# Reading the interface between a nanobody and a DUF7768 protein

The target is a DUF7768 domain-containing protein from a Gammaproteobacteria bacterium, and the binder is a nanobody. All structures and binding outcomes here come from computer prediction, not experiment.

Target sequence: MRVFISGPYGDHNPKEVIAENVRKADKVARDLMAAGHLVYCPHTMSHGWEDDSRLTRERYLELDFSFLRFWAEGICRIPGESVGADAEMREATRLGLKWVDMPDVGQTNTQGPGDSIAGGIGG

Starting nanobody: QVQLQESGGGLVQAGGSLRLSCAASGNINSIYSMGWYRQAPGKEREFVAGIRGGIINYADSVKGRFTISRDNAKNTVYLQMNSLKPEDTAVYYCAALDLVTEPDYWGQGTQVTVSS

Predicted starting complex, target first:
């Protein structure tokens, strides 16, 4: 199935947070590929492009929504608070995309980095 | 402006079949998806089936029983509903999803009633 990976990226966060979000999404993407899916992962497509001031947030959204609307058959939501991912999930619902479960559900509980138990991977 | 013209609802016994049609007319250049949604009494409207280019999606509850198809020459989508169950009883809405215009275009709905 052609699966769009949706999840937190990093907005204006430090490079460490962006790198961690990319690492999580990369693992999800590779696990879904190994399971026989085809994936589009925005996180790994544009990782490292942050230094190119010619590329606006709107341009990244256009790229992502083009895959969501014209390529994707399903969507996999990585837990975590993200306005962008929530918008993608609303569009996926409109389109009737199949929800694809996270490949490693043990990594999606409330056991986020650090000491926080609540909030988990919420955004 | 886009107009949607639905037909094909009715009363049918469980295990029976119905075929819904939805013809789109008007300025359809920005329509990227057409599909069917349904709403049973006291429930939220839910996705049933959609077609956009070469991509077809079904709700899990109808997969293998319902078939969506498109006649591009007529700008018409069809929903062939086989092996109908009482749980399929709902008002079925055609929708055309627009890249530019909000809200999307909706038909008036057609009642499908499946009796045991």
């Amino acid at each position: 199935m052609r699966v769009f990976i949706s999840g937190p990226y990093g907005d204006h966060n430090p490079k460490e947070v962006i790198a961690e979000n990319v690492r999580k999404a990369d693992k999800v993407a590779r696990d879904l590929m190994a399971a026989g899916h085809l994936v589009y992962c925005p996180h790994t497509m544009s990782h490292g492009w942050e230094d190119d001031s010619r590329l606006t947030r709107e341009r990244y959204l256009e790229l992502d929504f083009s895959f969501l609307r014209f390529w994707a058959e399903g969507i996999c939501r990585i837990p975590g608070e993200s306005v962008g991912a929530d918008a993608e999930m609303r569009e996926a619902t409109r389109l009737g995309l199949k929800w694809v479960d996270m490949p490693d559900v043990g990594q999606t509980n409330t056991q986020g980095p650090g000491d926080s138990i609540a909030g988990g991977i919420g955004g | 402006q886009v107009q949607l013209q639905e037909s094909g609802g009715g009363l049918v016994q469980a295990g029976g079949s119905l075929r819904l049609s939805c013809a789109a007319s008007g300025n359809i250049n920005s329509i990227y998806s057409m599909g069917w949604y349904r709403q049973a009494p006291g429930k939220e409207r839910e996705f049933v089936a959609g077609i956009r280019g070469g991509i077809i999606n079904y709700a899990d509850s109808v997969k293998g029983r319902f078939t969506i198809s498109r006649d591009n020459a007529k700008n018409t989508v069809y929903l062939q509903m086989n092996s109908l169950k009482p749980e399929d009883t709902a008002v079925y809405y055609c929708a055309a999803l627009d890249l530019v215009t909000e809200p999307d275009y909706w038909g008036q709905g057609t009642q499908v009633t499946v009796s045991s």

Residues are numbered sequentially along each chain, not by an antibody scheme.

The nanobody sits across two helical stretches of the target and the loops that follow them. Its CDR1 residue Tyr32 rests on target Arg69, Phe70 and Leu95 and hydrogen-bonds to Glu91 and Arg94. In CDR2, Arg52 bonds to the target backbone at Arg69 and Ala72, Asn57 bonds to it at Glu73, and Ile55 lies against target Trp71.

In CDR3, Leu99 meets target Arg69 and Phe70, while Leu97 and Asp104 engage target Arg94. From the framework, Tyr37 bonds to the backbone of that arginine, Phe47 covers target Leu95 and Gly96, and Asp60 pairs with target Lys98.

Every mutation is in the nanobody. Each mutant is built on and compared with the reference, the best design so far.

## 1. I31K, S33V and P103E

With I31K, S33V and P103E, predicted affinity decreases. Binder positions 31 and 103 stay clear of the target, and Val33, like the serine, only grazes target Leu95. Binder Ile55 and Glu102 gain contacts with target Arg2 and Arg69, respectively, but Tyr32 loses target Arg69, Phe70 and Glu91. The cost may therefore be indirect, through a disturbed CDR1.

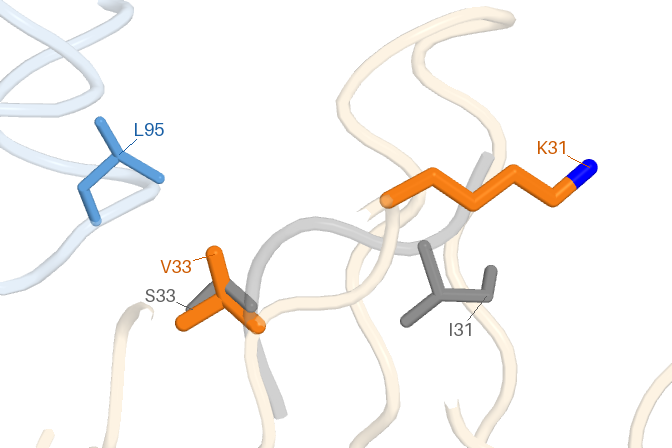
S33V and I31K with target Leu95, showing old side chains in gray, new ones in orange and target residues in blue. The close-ups each come from a single predicted structure, whose polar contacts are dashed; some don't hold up in repeat predictions, and the text doesn't count them.

## 2. R52W and L97Y

R52W with L97Y decreases predicted affinity sharply, and no reliable pose emerges. Binder Leu97 lay against target Arg94, while Arg52 bonded to the target backbone. A rigid tryptophan probably cannot reproduce those bonds, though the tyrosine may share the blame.

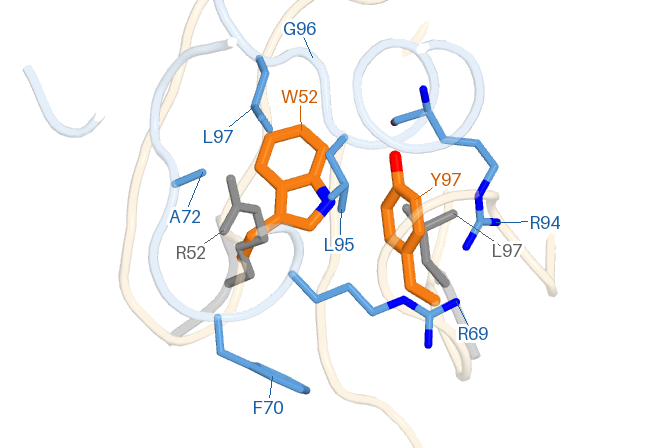
R52W and L97Y overlaid on the reference pose, with target Arg69, Ala72, Arg94 and Leu95.

## 3. S33Y, L99W and E102P

Predicted affinity decreases for S33Y, L99W and E102P. Binder Tyr33 packs against target Leu95, Trp99 keeps target Phe70 but loses Arg69, and Pro102 merely brushes Arg69. Meanwhile, binder Tyr32 lets go of target Arg94 and Leu95, and Asn57 loses its backbone bond. These losses seem to outweigh the new packing.

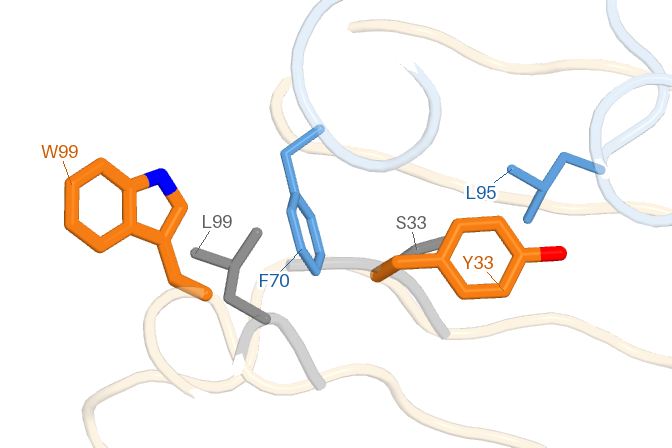
L99W and S33Y with target Phe70 and Leu95, the old binder overlaid on the new pose.

## 4. R52H and D98S

R52H and D98S bring a large decrease in predicted affinity, with no trustworthy pose. Binder Asp98 hardly touched target Arg94, so suspicion falls on position 52, where histidine may be too short to reach the backbone of target Arg69 and Ala72.

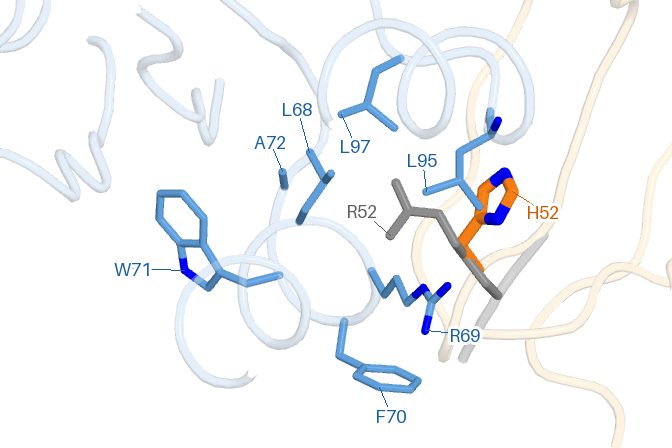
R52H overlaid on the reference pose, with target Arg69, Ala72 and Leu95.

## 5. R52K and I55F

When R52K accompanies I55F, predicted affinity decreases steeply and the pose is uncertain. Lysine keeps the charge but lacks arginine's broad guanidinium group, which can bridge separate backbone carbonyls. Charge alone may thus be insufficient, although Phe55 could also crowd target Trp71.

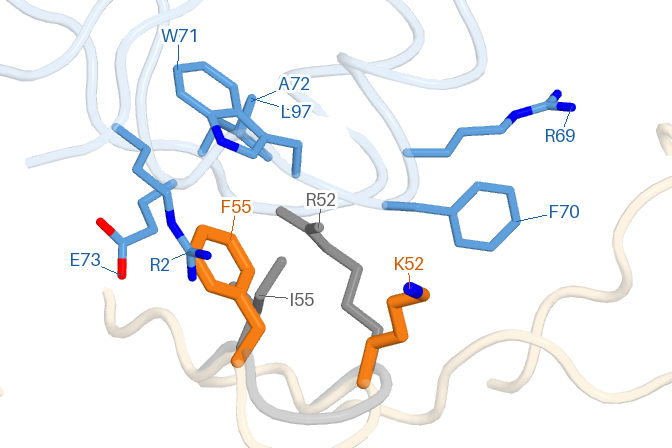
R52K and I55F overlaid on the reference pose, with target Arg69, Trp71 and Ala72.

## 6. Y32F, N57Q and L99F

Y32F, N57Q and L99F leave predicted affinity essentially unchanged. Binder Phe32 keeps the ring's packing but gives up the hydrogen bonds to target Glu91 and Arg94, suggesting that the hydroxyl is dispensable. Binder Gln57 preserves the bond to target Glu73 and also reaches target Leu97. Phe99 stays on target Phe70 while its backbone bonds to Arg69, and Arg52 adds a bond to the backbone of target Leu68. Gains and losses may cancel, and the reference stays.

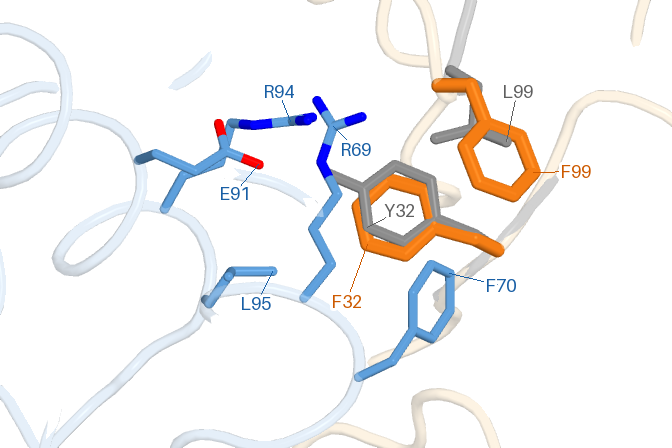
Y32F and L99F with target Arg69, Phe70, Glu91, Arg94 and Leu95, the old binder overlaid on the new pose.

## 7. Y32R, I55T and D98G

A large decrease in predicted affinity follows Y32R, I55T and D98G, and the binder has no dependable placement. Arg32 would replace a packing ring with positive charge near target Arg69 and Arg94. Thr55 offers target Trp71 less nonpolar surface, and Gly98 may loosen CDR3. Any of these could contribute.

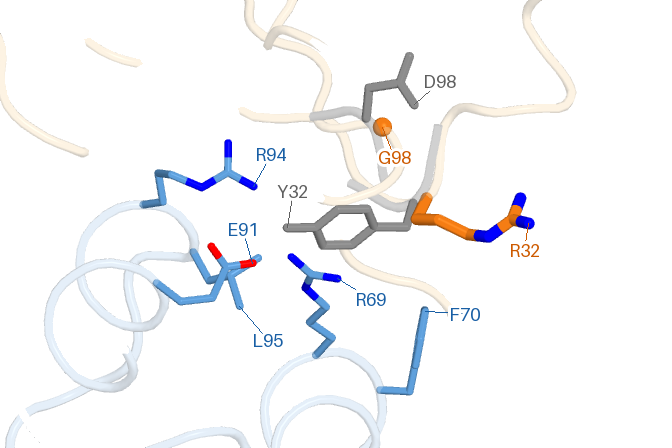
Y32R and D98G overlaid on the reference pose, with target Arg69, Phe70, Arg94 and Leu95.

## 8. Y32W, S33F and L99W

Y32W, S33F and L99W increase predicted affinity, making this mutant the reference. Binder Trp32 covers target Arg69, Phe70 and Leu95 without the tyrosine's hydrogen bonds, and Phe33 packs on Leu95, which serine scarcely reached. Trp99 holds only target Phe70. Binder Ile55 also gains target Arg2, and Asn57 bonds to the backbone of target Gly96. Fuller burial of the nonpolar patch is a plausible cause, though no mutation is tested alone.

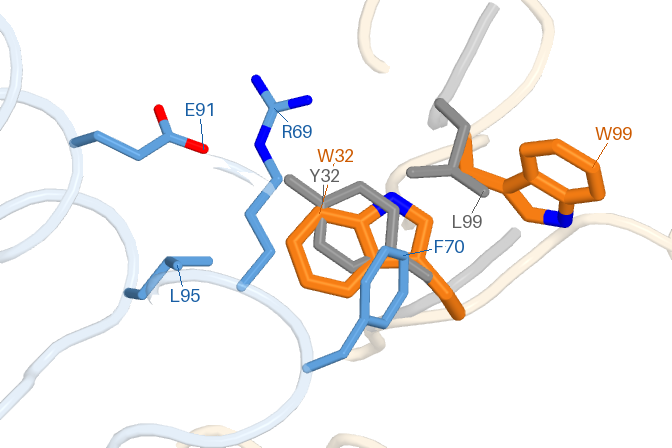
Y32W and L99W with target Arg69, Phe70, Glu91 and Leu95, the old binder overlaid on the new pose.

## 9. F33P and I55E

Predicted affinity decreases greatly with F33P and I55E, and no clear pose remains. Proline removes the ring from target Leu95 and constrains CDR1, while glutamate puts a charge where isoleucine met target Trp71 and Arg2. Both plausibly sacrifice nonpolar packing.

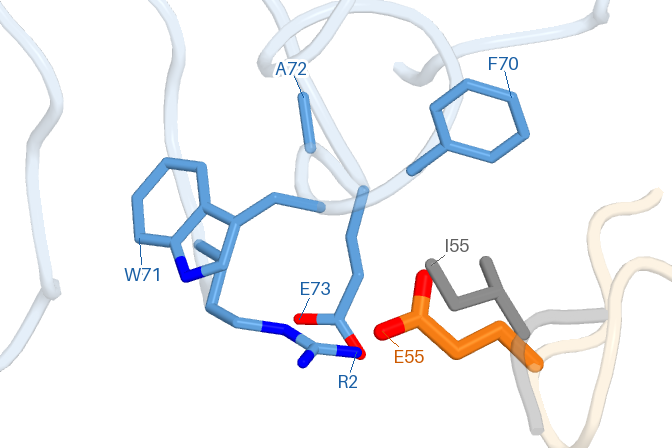
I55E overlaid on the reference pose, with target Arg2 and Trp71.

## 10. L97F and P103E

For L97F with P103E, predicted affinity increases, and both mutations are carried forward. Binder Leu97 touched only target Arg94, whereas Phe97 spans Arg94 and Leu95. Binder Arg52 also settles against Leu95. Position 103 makes no lasting contact before or after, so the ring is the likelier cause, although an effect on loop shape remains possible.

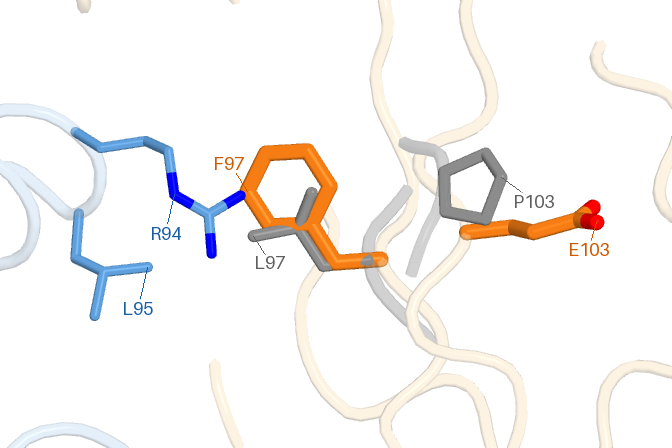
L97F and P103E with target Arg94 and Leu95.

## 11. Y58L, W99L and D104E

Y58L, W99L and D104E increase predicted affinity and give the next reference. Binder Trp99 had by now drifted out of steady contact, and leucine restores packing on target Phe70. Glu104 keeps the salt bridge to target Arg94 on a longer side chain, perhaps with easier geometry. Position 58 stays off the interface, so contacts cannot explain any part it plays.

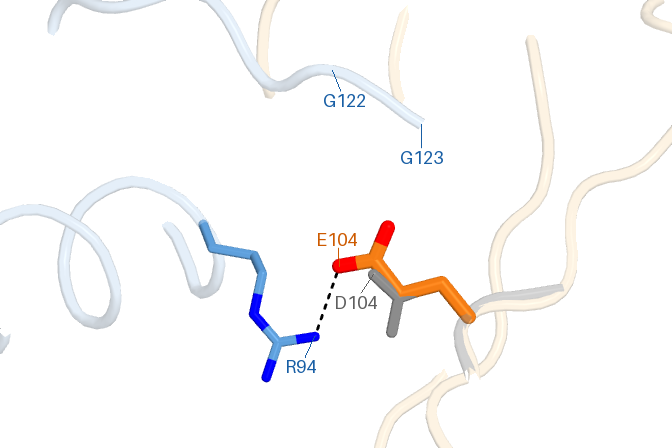
D104E with target Arg94, Gly122 and Gly123, the old binder overlaid on the new pose.

## 12. N57L, F97G and E102L

With N57L, F97G and E102L, predicted affinity decreases drastically and the pose is unresolved. Leucine's side chain cannot make the bonds of binder Asn57 to the target backbone at Glu73 and Gly96. Glycine strips the ring from target Arg94 and Leu95, and Leu102 cannot form the salt bridge that Glu102 now makes with target Arg69. Their separate costs are unknown.

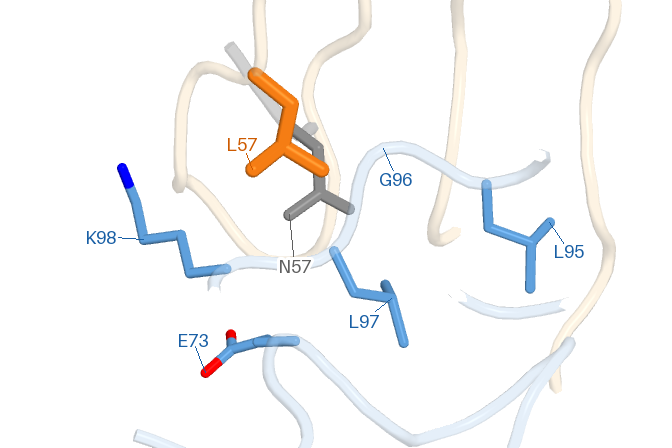
N57L with target Glu73 and Gly96.

## 13. F33Y, I55L and E102Y

F33Y, I55L and E102Y cause a large decrease in predicted affinity. Binder Tyr33 and Leu55 keep their predecessors' partners, target Leu95 and Trp71. Tyr102, however, only packs against target Arg69, where glutamate paired with its charge. The lost salt bridge is the clearest suspect, though the added hydroxyl or altered branching could matter.

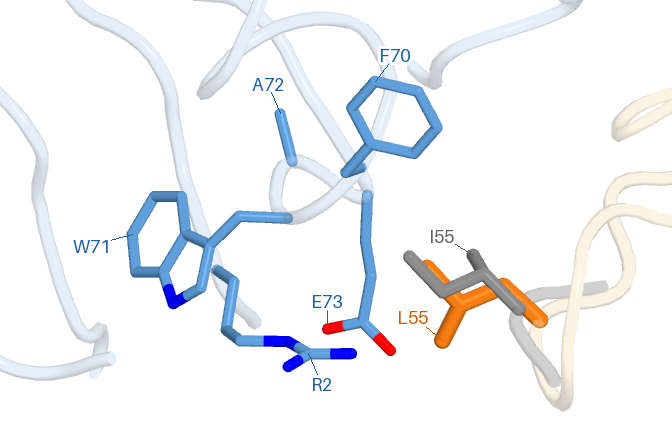
I55L with target Arg2, Phe70 and Trp71.

## 14. L99I and E102Q

Predicted affinity decreases sharply for L99I with E102Q. Binder Ile99 still meets target Phe70, but Gln102 makes only glancing contact with target Arg69. Glutamine is nearly glutamate's shape without its charge, which strengthens the inference that this salt bridge matters.

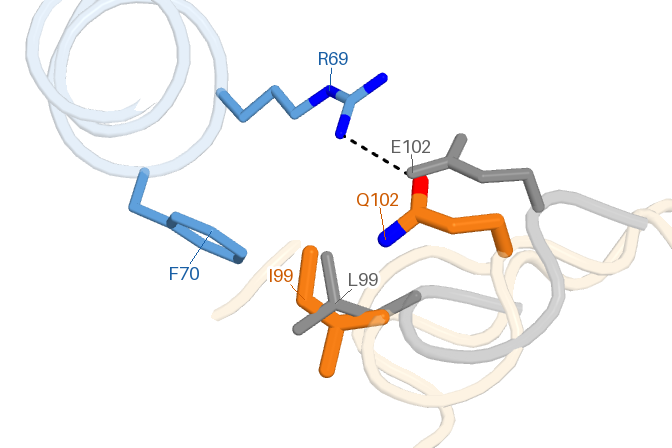
L99I and E102Q with target Arg69 and Phe70.

## 15. W32Y, L58Y and F97I

W32Y, L58Y and F97I decrease predicted affinity. Binder Tyr32 keeps target Arg69 and Phe70, and Ile97 keeps target Arg94, but both lose Leu95. Position 58 again makes no steady contact. The smaller side chains probably leave target Leu95 less well covered.

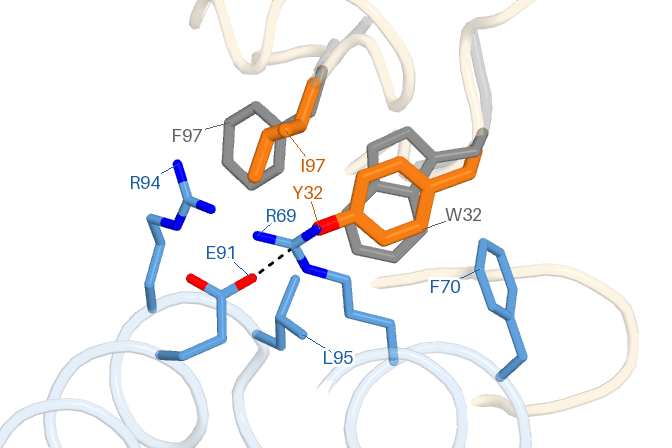
W32Y and F97I with target Arg69, Phe70, Arg94 and Leu95.

## 16. N57W and F97W

N57W and F97W produce a steep decrease in predicted affinity, without a credible pose. Tryptophan at binder position 57 probably cannot mimic the amide's bonds to target Glu73 and Gly96. At position 97 it may be too bulky for the space beside target Arg94 and Leu95.

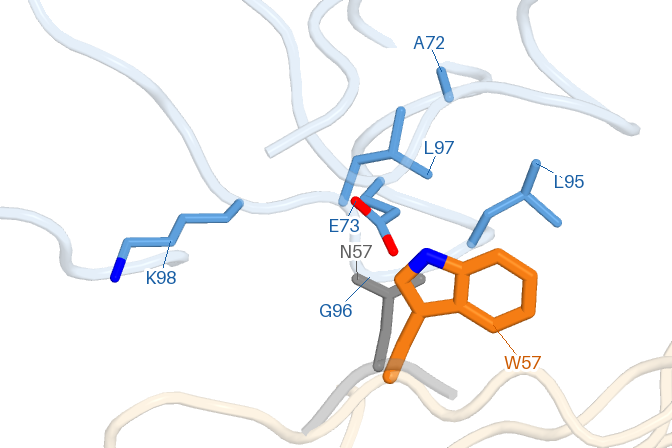
N57W overlaid on the reference pose, with target Glu73 and Gly96.

## The resulting design

The best design is mutant 11, which differs from the start by Y32W, S33F, Y58L, L97F, P103E and D104E. Its predicted affinity is far higher, and its interface is modelled with confidence.

Final nanobody: QVQLQESGGGLVQAGGSLRLSCAASGNINSIWFMGWYRQAPGKEREFVAGIRGGIINLADSVKGRFTISRDNAKNTVYLQMNSLKPEDTAVYYCAAFDLVTEEEYWGQGTQVTVSS

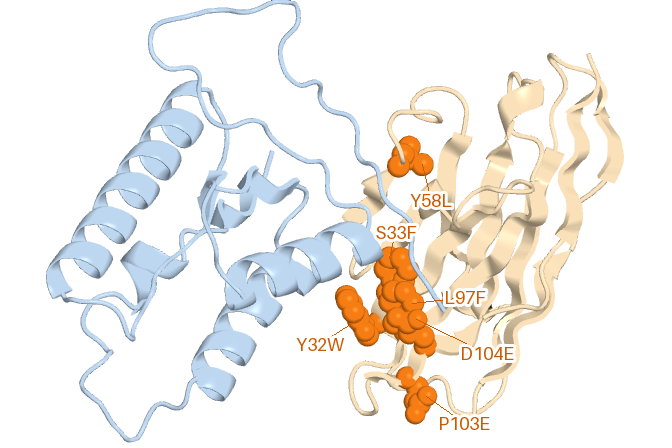
The whole final complex, with the target in pale blue, the binder in pale orange and side chains that differ from the start as orange spheres.

## What this target wants

The predictions favor aromatic cover around target Leu95, from binder Trp32, Phe33 and Phe97 alongside framework Phe47. Nearby, binder Leu99 suits target Phe70 and Ile55 suits target Trp71.

They also favor polar anchors around that patch. Binder Arg52, Asn57 and Tyr37 bond to the target backbone, and position 57 seems to need an amide. Binder Glu102 and Glu104 supply negative charge for target Arg69 and Arg94. Binder Lys63 ends up near the like-charged target Lys98, a possible weakness left untested.

Since mutations always come in groups, single-position lessons remain inferences. On that basis, the predictions argue against replacing binder Arg52 or Ile55, neutralizing Glu102, putting charge or proline into the aromatic cluster, and assuming that a larger ring always fits better.